# Designing a minibinder against a Spirochaetota inorganic diphosphatase

Target, inorganic diphosphatase: MTLTVFVEAEAGSRDKGLYDESTLARKGTRRALVPYPYPYGFVLGTPGGDDGECLDCFVITHRRLFAGREYRVEPIGILEMNENGEQDWKLLARLPDEEVPLANPGSAVDALRQDLSAFIHKIFTAYPDVRIEIGSILPATKAEAIVSSRMEAGDSAR

Starting design, a 66-residue minibinder: QLFENVEFSSAEEVQKYYEEVRALYEELRRENPGDEEAEAEFTRFLFWLRLYFAYQLEKLKKKQQQ

A model of the two together, with the target as the first chain:
Amino acid sequence: MTLTVFVEAEAGSRDKGLYDESTLARKGTRRALVPYPYPYGFVLGTPGGDDGECLDCFVITHRRLFAGREYRVEPIGILEMNENGEQDWKLLARLPDEEVPLANPGSAVDALRQDLSAFIHKIFTAYPDVRIEIGSILPATKAEAIVSSRMEAGDSAR
Amino acid sequence: QLFENVEFSSAEEVQKYYEEVRALYEELRRENPGDEEAEAEFTRFLFWLRLYFAYQLEKLKKKQQQ
């Protein structure tokens, strides 16, 4: 399964671009408390949540991806996450031509979960009334099922 | 990528190499204070390094269980 991710935040940057997810028009910038560990953005064509928001995605790569650009990616997993009791899962993806050193389950997946969890908890310290719950990294087959569900819901909600 | 040709024979060797590479990069990071581009490069590298060595350690554990 190949997807397109629009990158909002570059790895190593504290700056997250704010974009209209339907038009891709830039609306501003938010400065995070710590740098993003991986390129972060949203999956085009997945507006299917209750609020119409696209599925969020970390691209697991050591390459520099630029904010405001689109990249072809493949799902490698999905991070379970709740924000105030609502599901806010984060897709994990790779560049098609880059091998990512992961096996699920495995030590590398556990290290990735720990690093993402640490990042997420740190940036939400700016919002003390928000409760964050981080679960497991589910495998690529589950990630693909979630993406397909989001694309189908988006089509229905036109 | 700069460590793709390194072969490890034990978990202790993996951990030692990881700590040495991390220490080198943290020293280089301290030598470039206030350089946001260098900081971004170090961030990308250090997160990836952690994945790579966690994966290598896992491979060695599986190989030793055979």
């Amino acid at each position: 399964m190949t997807l397109t991710v629009f990158v909002e935040a570059e790895a190593g940057s504290r700056d997250k671009g704010l974009y209209d997810e339907s038009t891709l028009a830039r609306k501003g910038t938010r400065r995070a408390l710590v740098p993003y560990p991986y390129p972060y953005g949203f999956v085009l064509g997945t507006p299917g949540g209750d609020d119409g928001e696209c599925l969020d995605c970390f691209v697991i790569t050591h390459r520099r991806l630029f904010a405001g650009r689109e990249y072809r990616v493949e799902p490698i997993g999905i991070l379970e996450m709740n924000e105030n009791g609502e599901q806010d899962w984060k897709l994990l993806a790779r560049l098609p031509d880059e091998e990512v050193p992961l096996a699920n389950p495995g030590s590398a997946v556990d290290a990735l979960r720990q690093d993402l969890s640490a990042f997420i908890h740190k940036i939400f310290t700016a919002y003390p009334d928000v409760r964050i719950e981080i679960g497991s990294i589910l495998p690529a087959t589950k990630a693909e099922a979630i993406v397909s569900s989001r694309m189908e819901a988006g089509d229905s909600a036109r | 990528q700069l460590f793709e040709n390194v072969e490890f024979s034990s978990a202790e060797e993996v951990q030692k190499y990881y700590e040495e590479v991390r220490a080198l990069y943290e020293e280089l990071r301290r030598e470039n204070p206030g350089d946001e581009e260098a900081e971004a490069e170090f961030t990308r590298f250090l997160f990836w390094l952690r994945l790579y060595f966690a994966y290598q350690l896992e491979k060695l554990k599986k190989k030793q269980q055979q």

The site ran from the target's loops around Gly12, Pro37 and His62, across Pro101, to a helix bearing Ser107 and Asp115. The binder lay along it with its second helix. Structures and changes in binding were all computed, not measured in the lab. Each step mutated the incumbent, the best binder so far, and was compared with it.

## Helix 2 and the N-terminal loop

In step 1, the predicted verdict on Phe53Lys was improved binding. Neither side chain kept steady contact with the target, and the binder's Arg50 lost a hydrogen bond to target Gln114, so the contacts did not explain the gain. The variant became the incumbent.

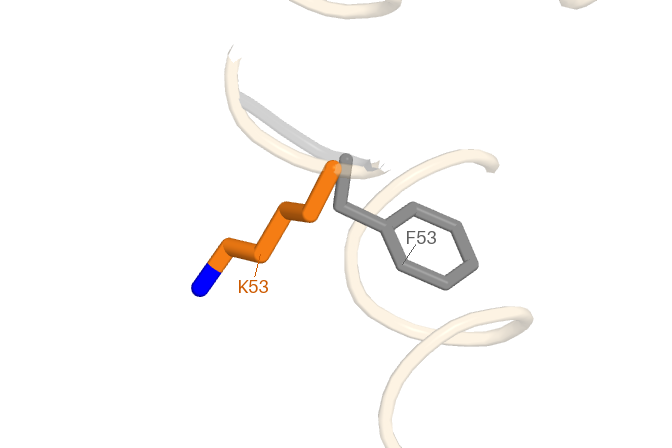
Phe53Lys, with the old side chain gray and the new one orange; target residues, blue in these close-ups, are too distant to appear here. These views use one predicted model apiece and draw its polar contacts as dashes; only those that persist from model to model count as bonds in the text.

With Asn5Leu/Ala40Met/Trp48Tyr in step 2, the modelled complex seemed more tightly bound. Leu5 gave the binder's N-terminal loop new packing against target Glu99 and Pro101, while Met40 reached beyond target Gly12 to Ser13. Tyr48 covered less surface than tryptophan but hydrogen-bonded to target Glu98. The binder's Phe3 and Arg44 also engaged target His62. All three mutations were kept, their individual contributions unresolved.

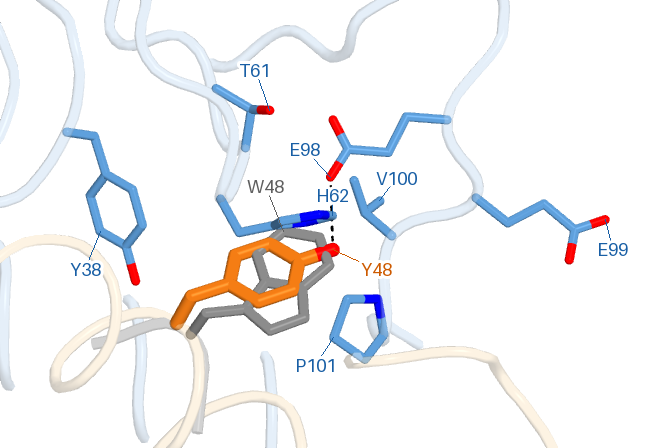
Trp48Tyr among target residues including Thr61, His62, Glu98 and Pro101.

Upon Phe3Tyr/Tyr52Lys/Tyr55Pro in step 3, the complex was predicted to form far less readily, and no reliable pose emerged. The binder's Phe3 had rested on target His62, and both tyrosines on target Pro101. Stripping two rings from that patch while putting proline into a helix plausibly did the damage. The incumbent stayed.

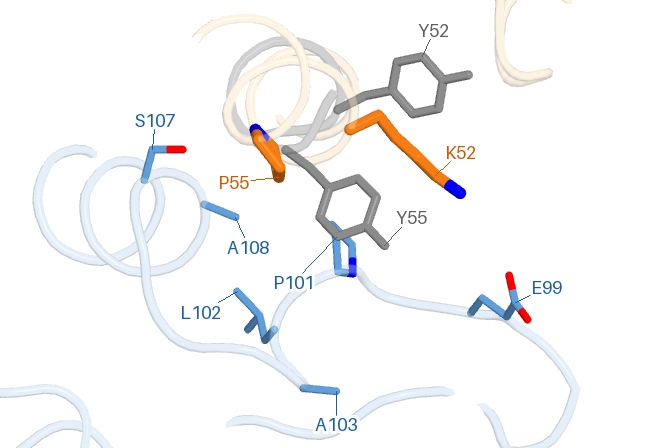
Tyr55Pro and Tyr52Lys near target Glu99, Pro101 and Leu102.

Step 4, Leu2Tyr/Arg44Asp, was a heavy loser for predicted binding and was discarded without a dependable pose. The binder's Leu2 had made no lasting contact, but Arg44 had stretched along target Ala11, His62, Arg63 and Arg64, hydrogen-bonding to the His62 backbone. Aspartate lacks both that reach and a side-chain donor, making it the likelier cause.

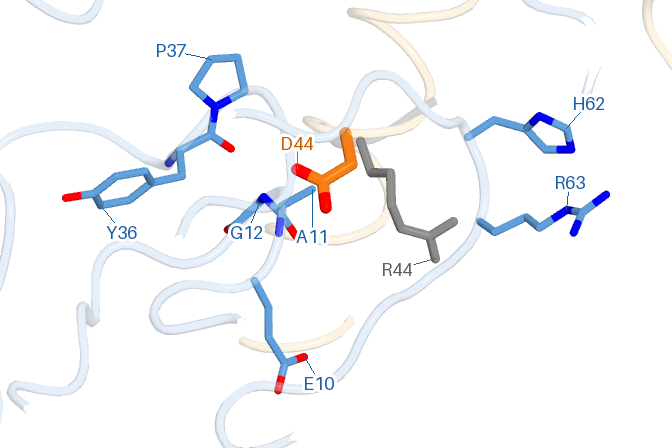
Arg44Asp, laid onto the incumbent's pose, near target Ala11, His62 and Arg63.

Step 5 tested Leu5Lys/Met40Tyr/Ala54Trp, whose computed binding was far weaker than the incumbent's. The variant could not be placed with confidence and was dropped. The binder's Ala54 had sat against target Ser107 and Ala108, where tryptophan may have been too bulky, although the packing of Leu5 and Met40 was also at stake.

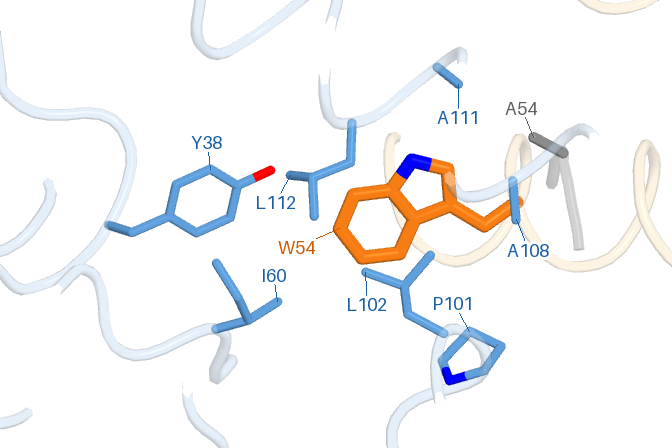
Ala54Trp near target Leu102, Ala108, Ala111 and Leu112.

## The aromatic residues and their neighbors

In step 6, the binder carrying Glu37Val/Phe47Trp/Tyr48Phe showed a large loss of predicted affinity and was rejected. Val37 gave up the salt bridge to target Arg64. Trp47 kept target Pro37 but lost Asp115 and a backbone hydrogen bond with Tyr38. Phe48 still packed but had no hydroxyl for target Glu98. Together, these polar losses may have outweighed the remaining packing.

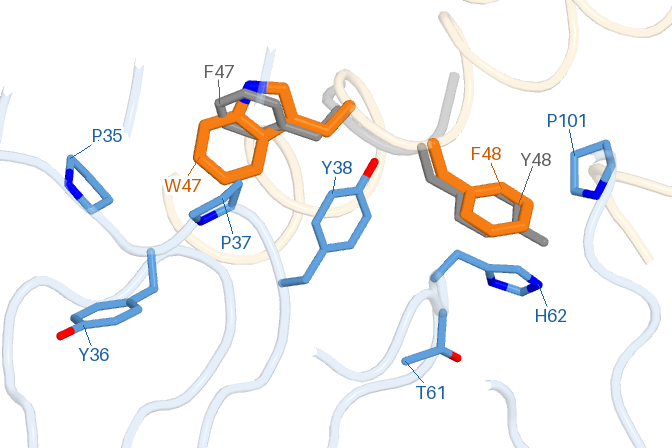
Tyr48Phe and Phe47Trp near target Pro37, Tyr38, His62 and Pro101.

The computed verdict on Leu5Val/Arg44Tyr/Tyr55Lys, step 7, was sharply reduced binding, with no trustworthy pose. The mutations shortened one binder side chain on target Pro101, replaced another with a charged one, and removed the arginine beside target His62. Any of these could have contributed, and none was kept.

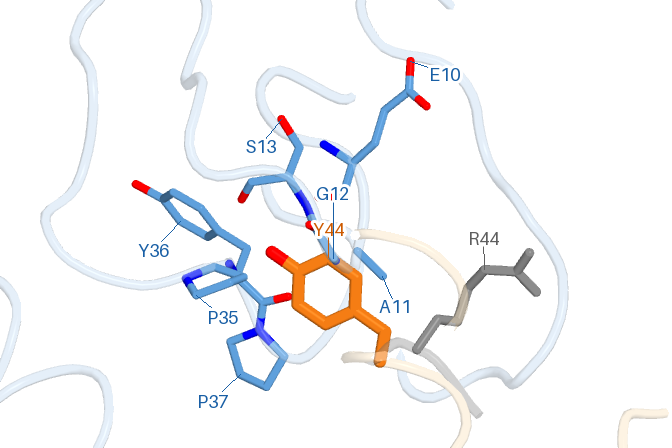
Arg44Tyr, laid onto the incumbent's pose, near target Ala11, Gly12 and Pro37.

With Leu5Phe/Arg44Ala/Phe47Ser in step 8, the modelled complex seemed more loosely bound. Phe5 held target Glu99 but lost Pro101, and Ala44 retained only target Ala11. Ser47 found a hydrogen bond to the backbone of target Pro37 but no longer reached Asp115. The new bond apparently could not repay the lost packing, and the incumbent stood.

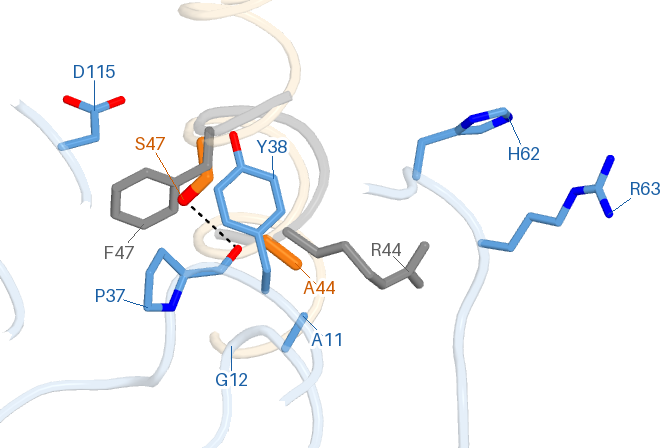
Phe47Ser and Arg44Ala near target Ala11, Pro37, Tyr38 and His62.

Upon Phe45Leu/Phe47Trp/Tyr48Gln in step 9, the complex was expected to form much less readily. The variant had no credible pose and was set aside. The binder's Phe45 and Tyr48 had both packed on target His62, and Phe47 on target Pro37. Altering all three rings at once probably undid the fit at the center of the site.

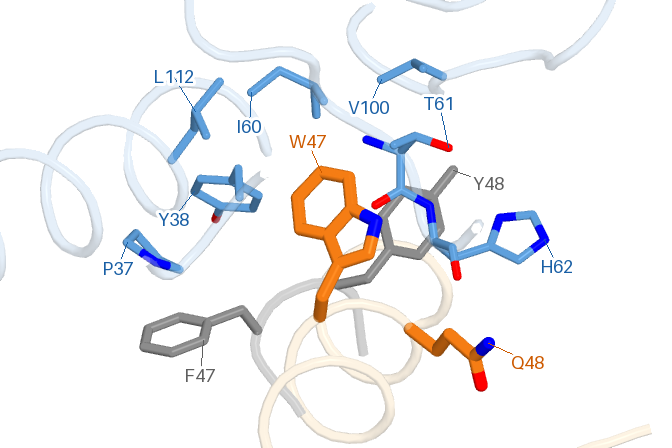
Tyr48Gln and Phe47Trp near target Pro37, Tyr38, Thr61 and His62.

Step 10, Tyr55Val, was about neutral for predicted binding, so the incumbent remained. Valine kept target Pro101 but lost Leu102. The binder's Tyr48 lost its contacts with target Glu98 and Pro101, while its Glu58 gained a hydrogen bond to the target's Ala108 backbone. Evidently a smaller nonpolar residue could serve at 55, and the Glu98 bond was not indispensable.

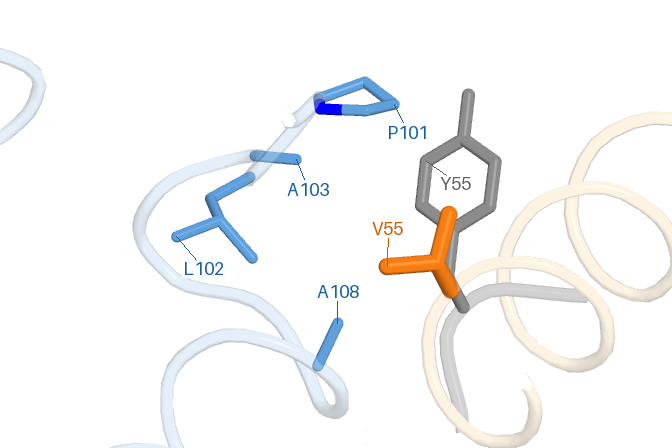
Tyr55Val near target Pro101, Leu102 and Ala108.

## The margins of the interface

Step 11 examined Arg29Ala/Thr43Ile, whose modelled binding was stronger than the incumbent's, and both mutations were carried forward. Binder position 29, in helix 1, stayed clear of the target. Ile43 met the same target residues as threonine, Gly12 and Pro35. A fully nonpolar side chain may have suited that surface better, though it was not tested alone.

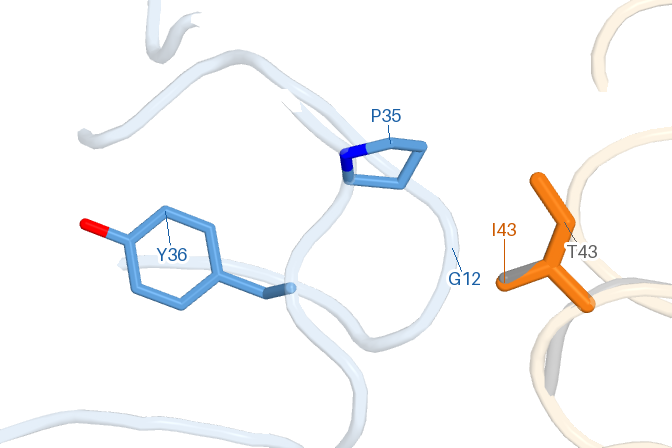
Thr43Ile beside target Gly12 and Pro35.

In step 12, the binder carrying Leu57Glu showed a loss of computed affinity and was not kept. Neither residue touched the target steadily. Elsewhere, the binder's Leu51 gained packing on target Leu102 and its Phe47 lost packing on target Tyr38, shifts that offered no clear explanation.

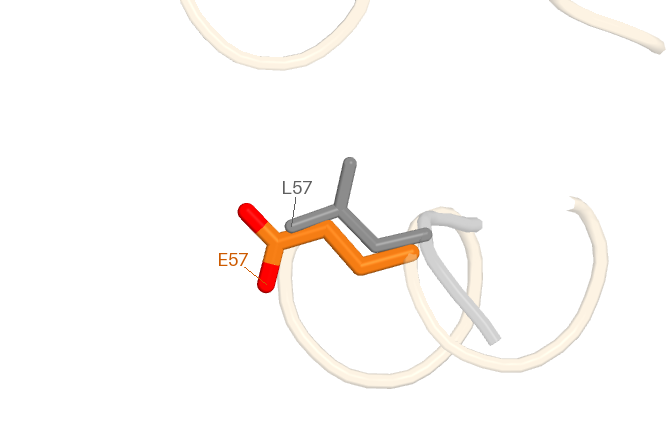
Leu57Glu, with no target residue close enough to be drawn.

The predicted verdict on Glu27Ala/Glu36Arg/Leu46Ala, step 13, was improved binding, and the variant became the incumbent. Binder positions 27 and 46 made no steady contact before or after. Where Glu36 had made none either, Arg36 formed a salt bridge with target Asp15 and a hydrogen bond to Ser13. This was the most plausible source of the gain, despite the nearby positive charge of target Arg31.

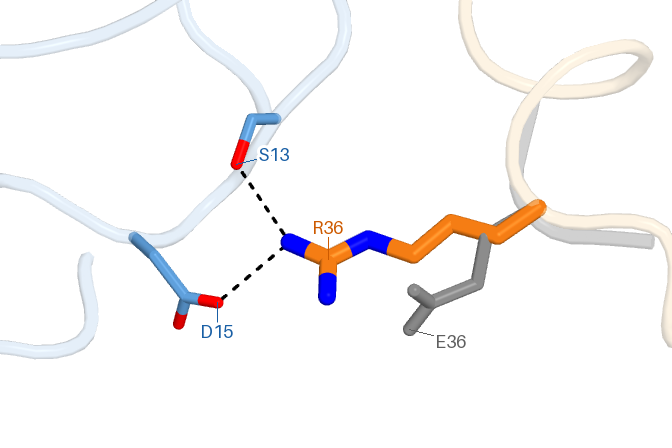
Glu36Arg beside target Ser13 and Asp15.

With Leu5Lys/Phe45Ala/Ala54Phe in step 14, the computed complex seemed more loosely bound, and the incumbent held. Lys5 let go of target Glu99 and Pro101, and Ala45 of target His62. Phe54 added target Ala111 to its contacts, but the binder's Glu58 stopped packing on target Ser107. The extra ring apparently did not offset these losses.

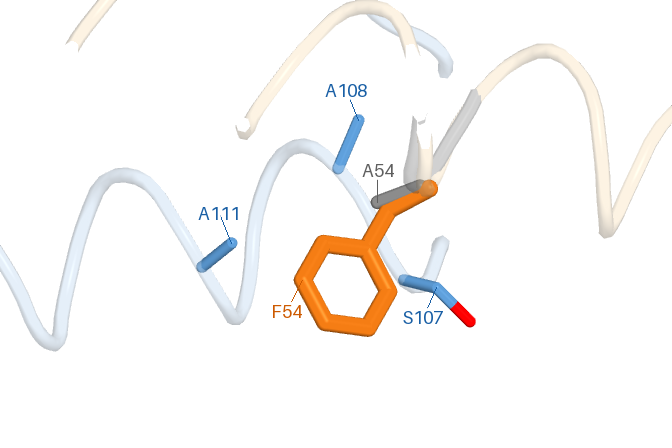
Ala54Phe against target Ser107, Ala108 and Ala111.

## Polar contacts along helix 2

Upon Tyr48Glu in step 15, the complex was predicted to form far less readily, with no convincing pose, and the mutation was rejected. The tyrosine had packed on target Thr61, His62 and Pro101. Glutamate removed that ring and would have brought a negative charge near target Glu98, both likely penalties.

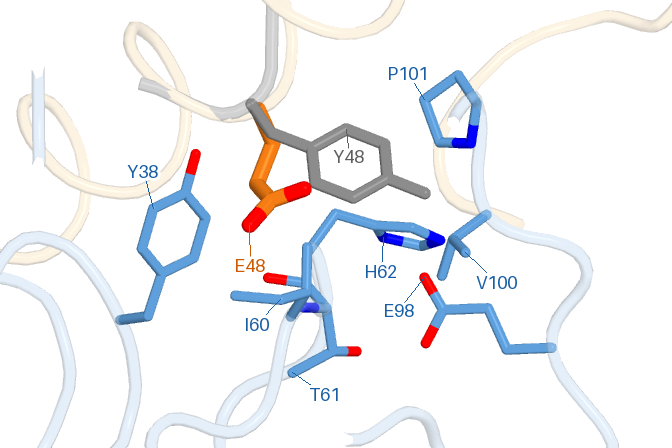
Tyr48Glu, laid onto the incumbent's pose, near target Thr61, His62, Glu98 and Pro101.

Step 16, Glu58Lys, was a major loser for modelled binding and was discarded. Glutamate had packed on target Gly106 and Ser107 and hydrogen-bonded to the Ser107 backbone, whereas lysine only grazed target Pro105 and Ser107. The binder's Leu5 and Tyr52 also left target Pro101. A carboxylate suits the exposed amides and partial positive charge at the start of a helix, which probably explained the preference.

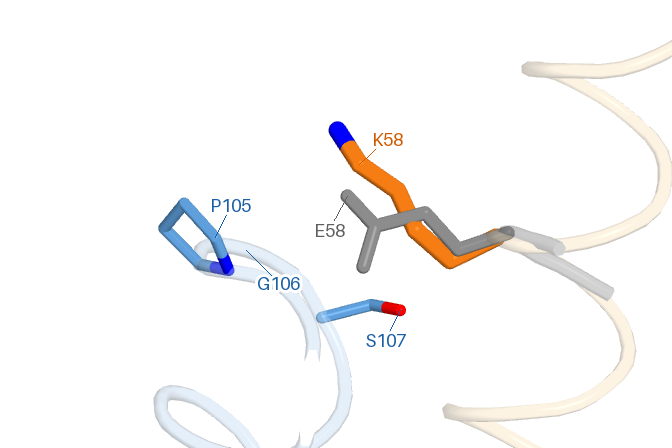
Glu58Lys near target Pro105, Gly106 and Ser107.

Step 17 assessed Val21Ile/Glu37Asp/Phe45Met, whose predicted binding was weaker than the incumbent's, so it was not adopted. Binder position 21 remained out of contact, Asp37 kept the salt bridge to target Arg64, and Met45 still packed on target His62. The unchanged partners left the loss unexplained.

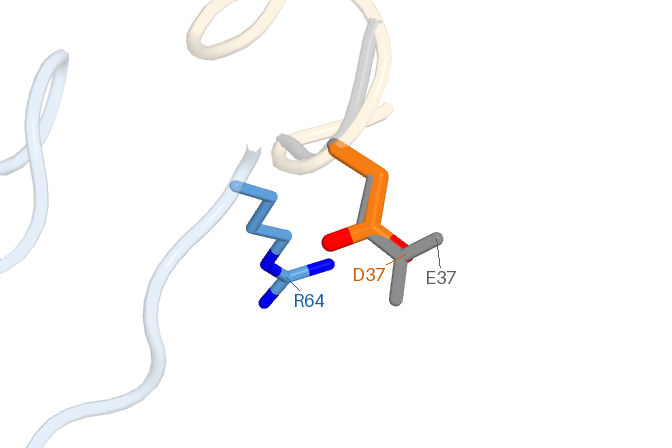
Glu37Asp beside target Arg64.

## What the target wants from a binder

The best design came from step 13 and carried Asn5Leu/Glu27Ala/Arg29Ala/Glu36Arg/Ala40Met/Thr43Ile/Leu46Ala/Trp48Tyr/Phe53Lys. It was predicted to bind far better than the starting design, through a confidently modelled interface.

Final design: QLFELVEFSSAEEVQKYYEEVRALYEALARENPGDREAEMEFIRFAFYLRLYKAYQLEKLKKKQQQ

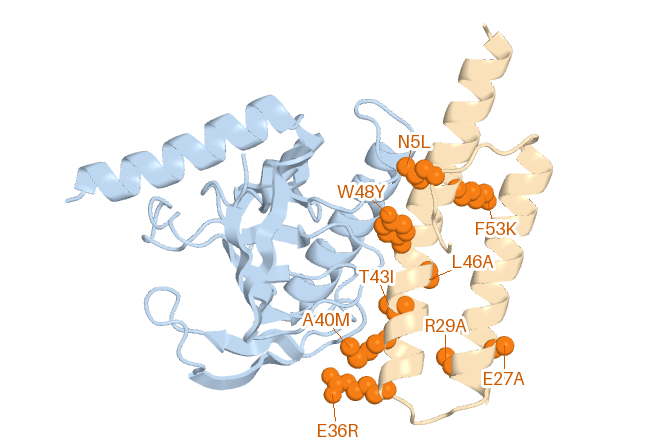
The whole final complex, with the target pale blue, the binder pale orange and the side chains that differ from the start as orange spheres.

The predictions favored a helix with a nonpolar center and polar anchors toward its ends. In the center, the binder's Phe45 and Tyr48 packed on target His62, Phe47 on target Pro37, and Leu51 on target Tyr38, Ala111 and Leu112. Binder Leu5, Tyr52 and Tyr55 covered target Pro101, with valine also tolerated at 55. Binder Met40 and Ile43 lay over target Gly12, and the small Ala54 fitted against the target helix.

The favored anchors were binder Glu58 at the target's Ser107 backbone and binder Arg44 at its His62 backbone. Salt bridges joined binder Arg36, Glu37 and Arg50 to target Asp15, Arg64 and Asp115, respectively.

The clearest mutations to avoid, each tested alone, were glutamate at binder position 48, lysine at 58 and, less severely, glutamate at 57. The predictions also disfavored replacing Leu5, Arg44, Phe45 or Phe47, enlarging Ala54, and putting proline in the binding helix, although that evidence came only from combined mutations.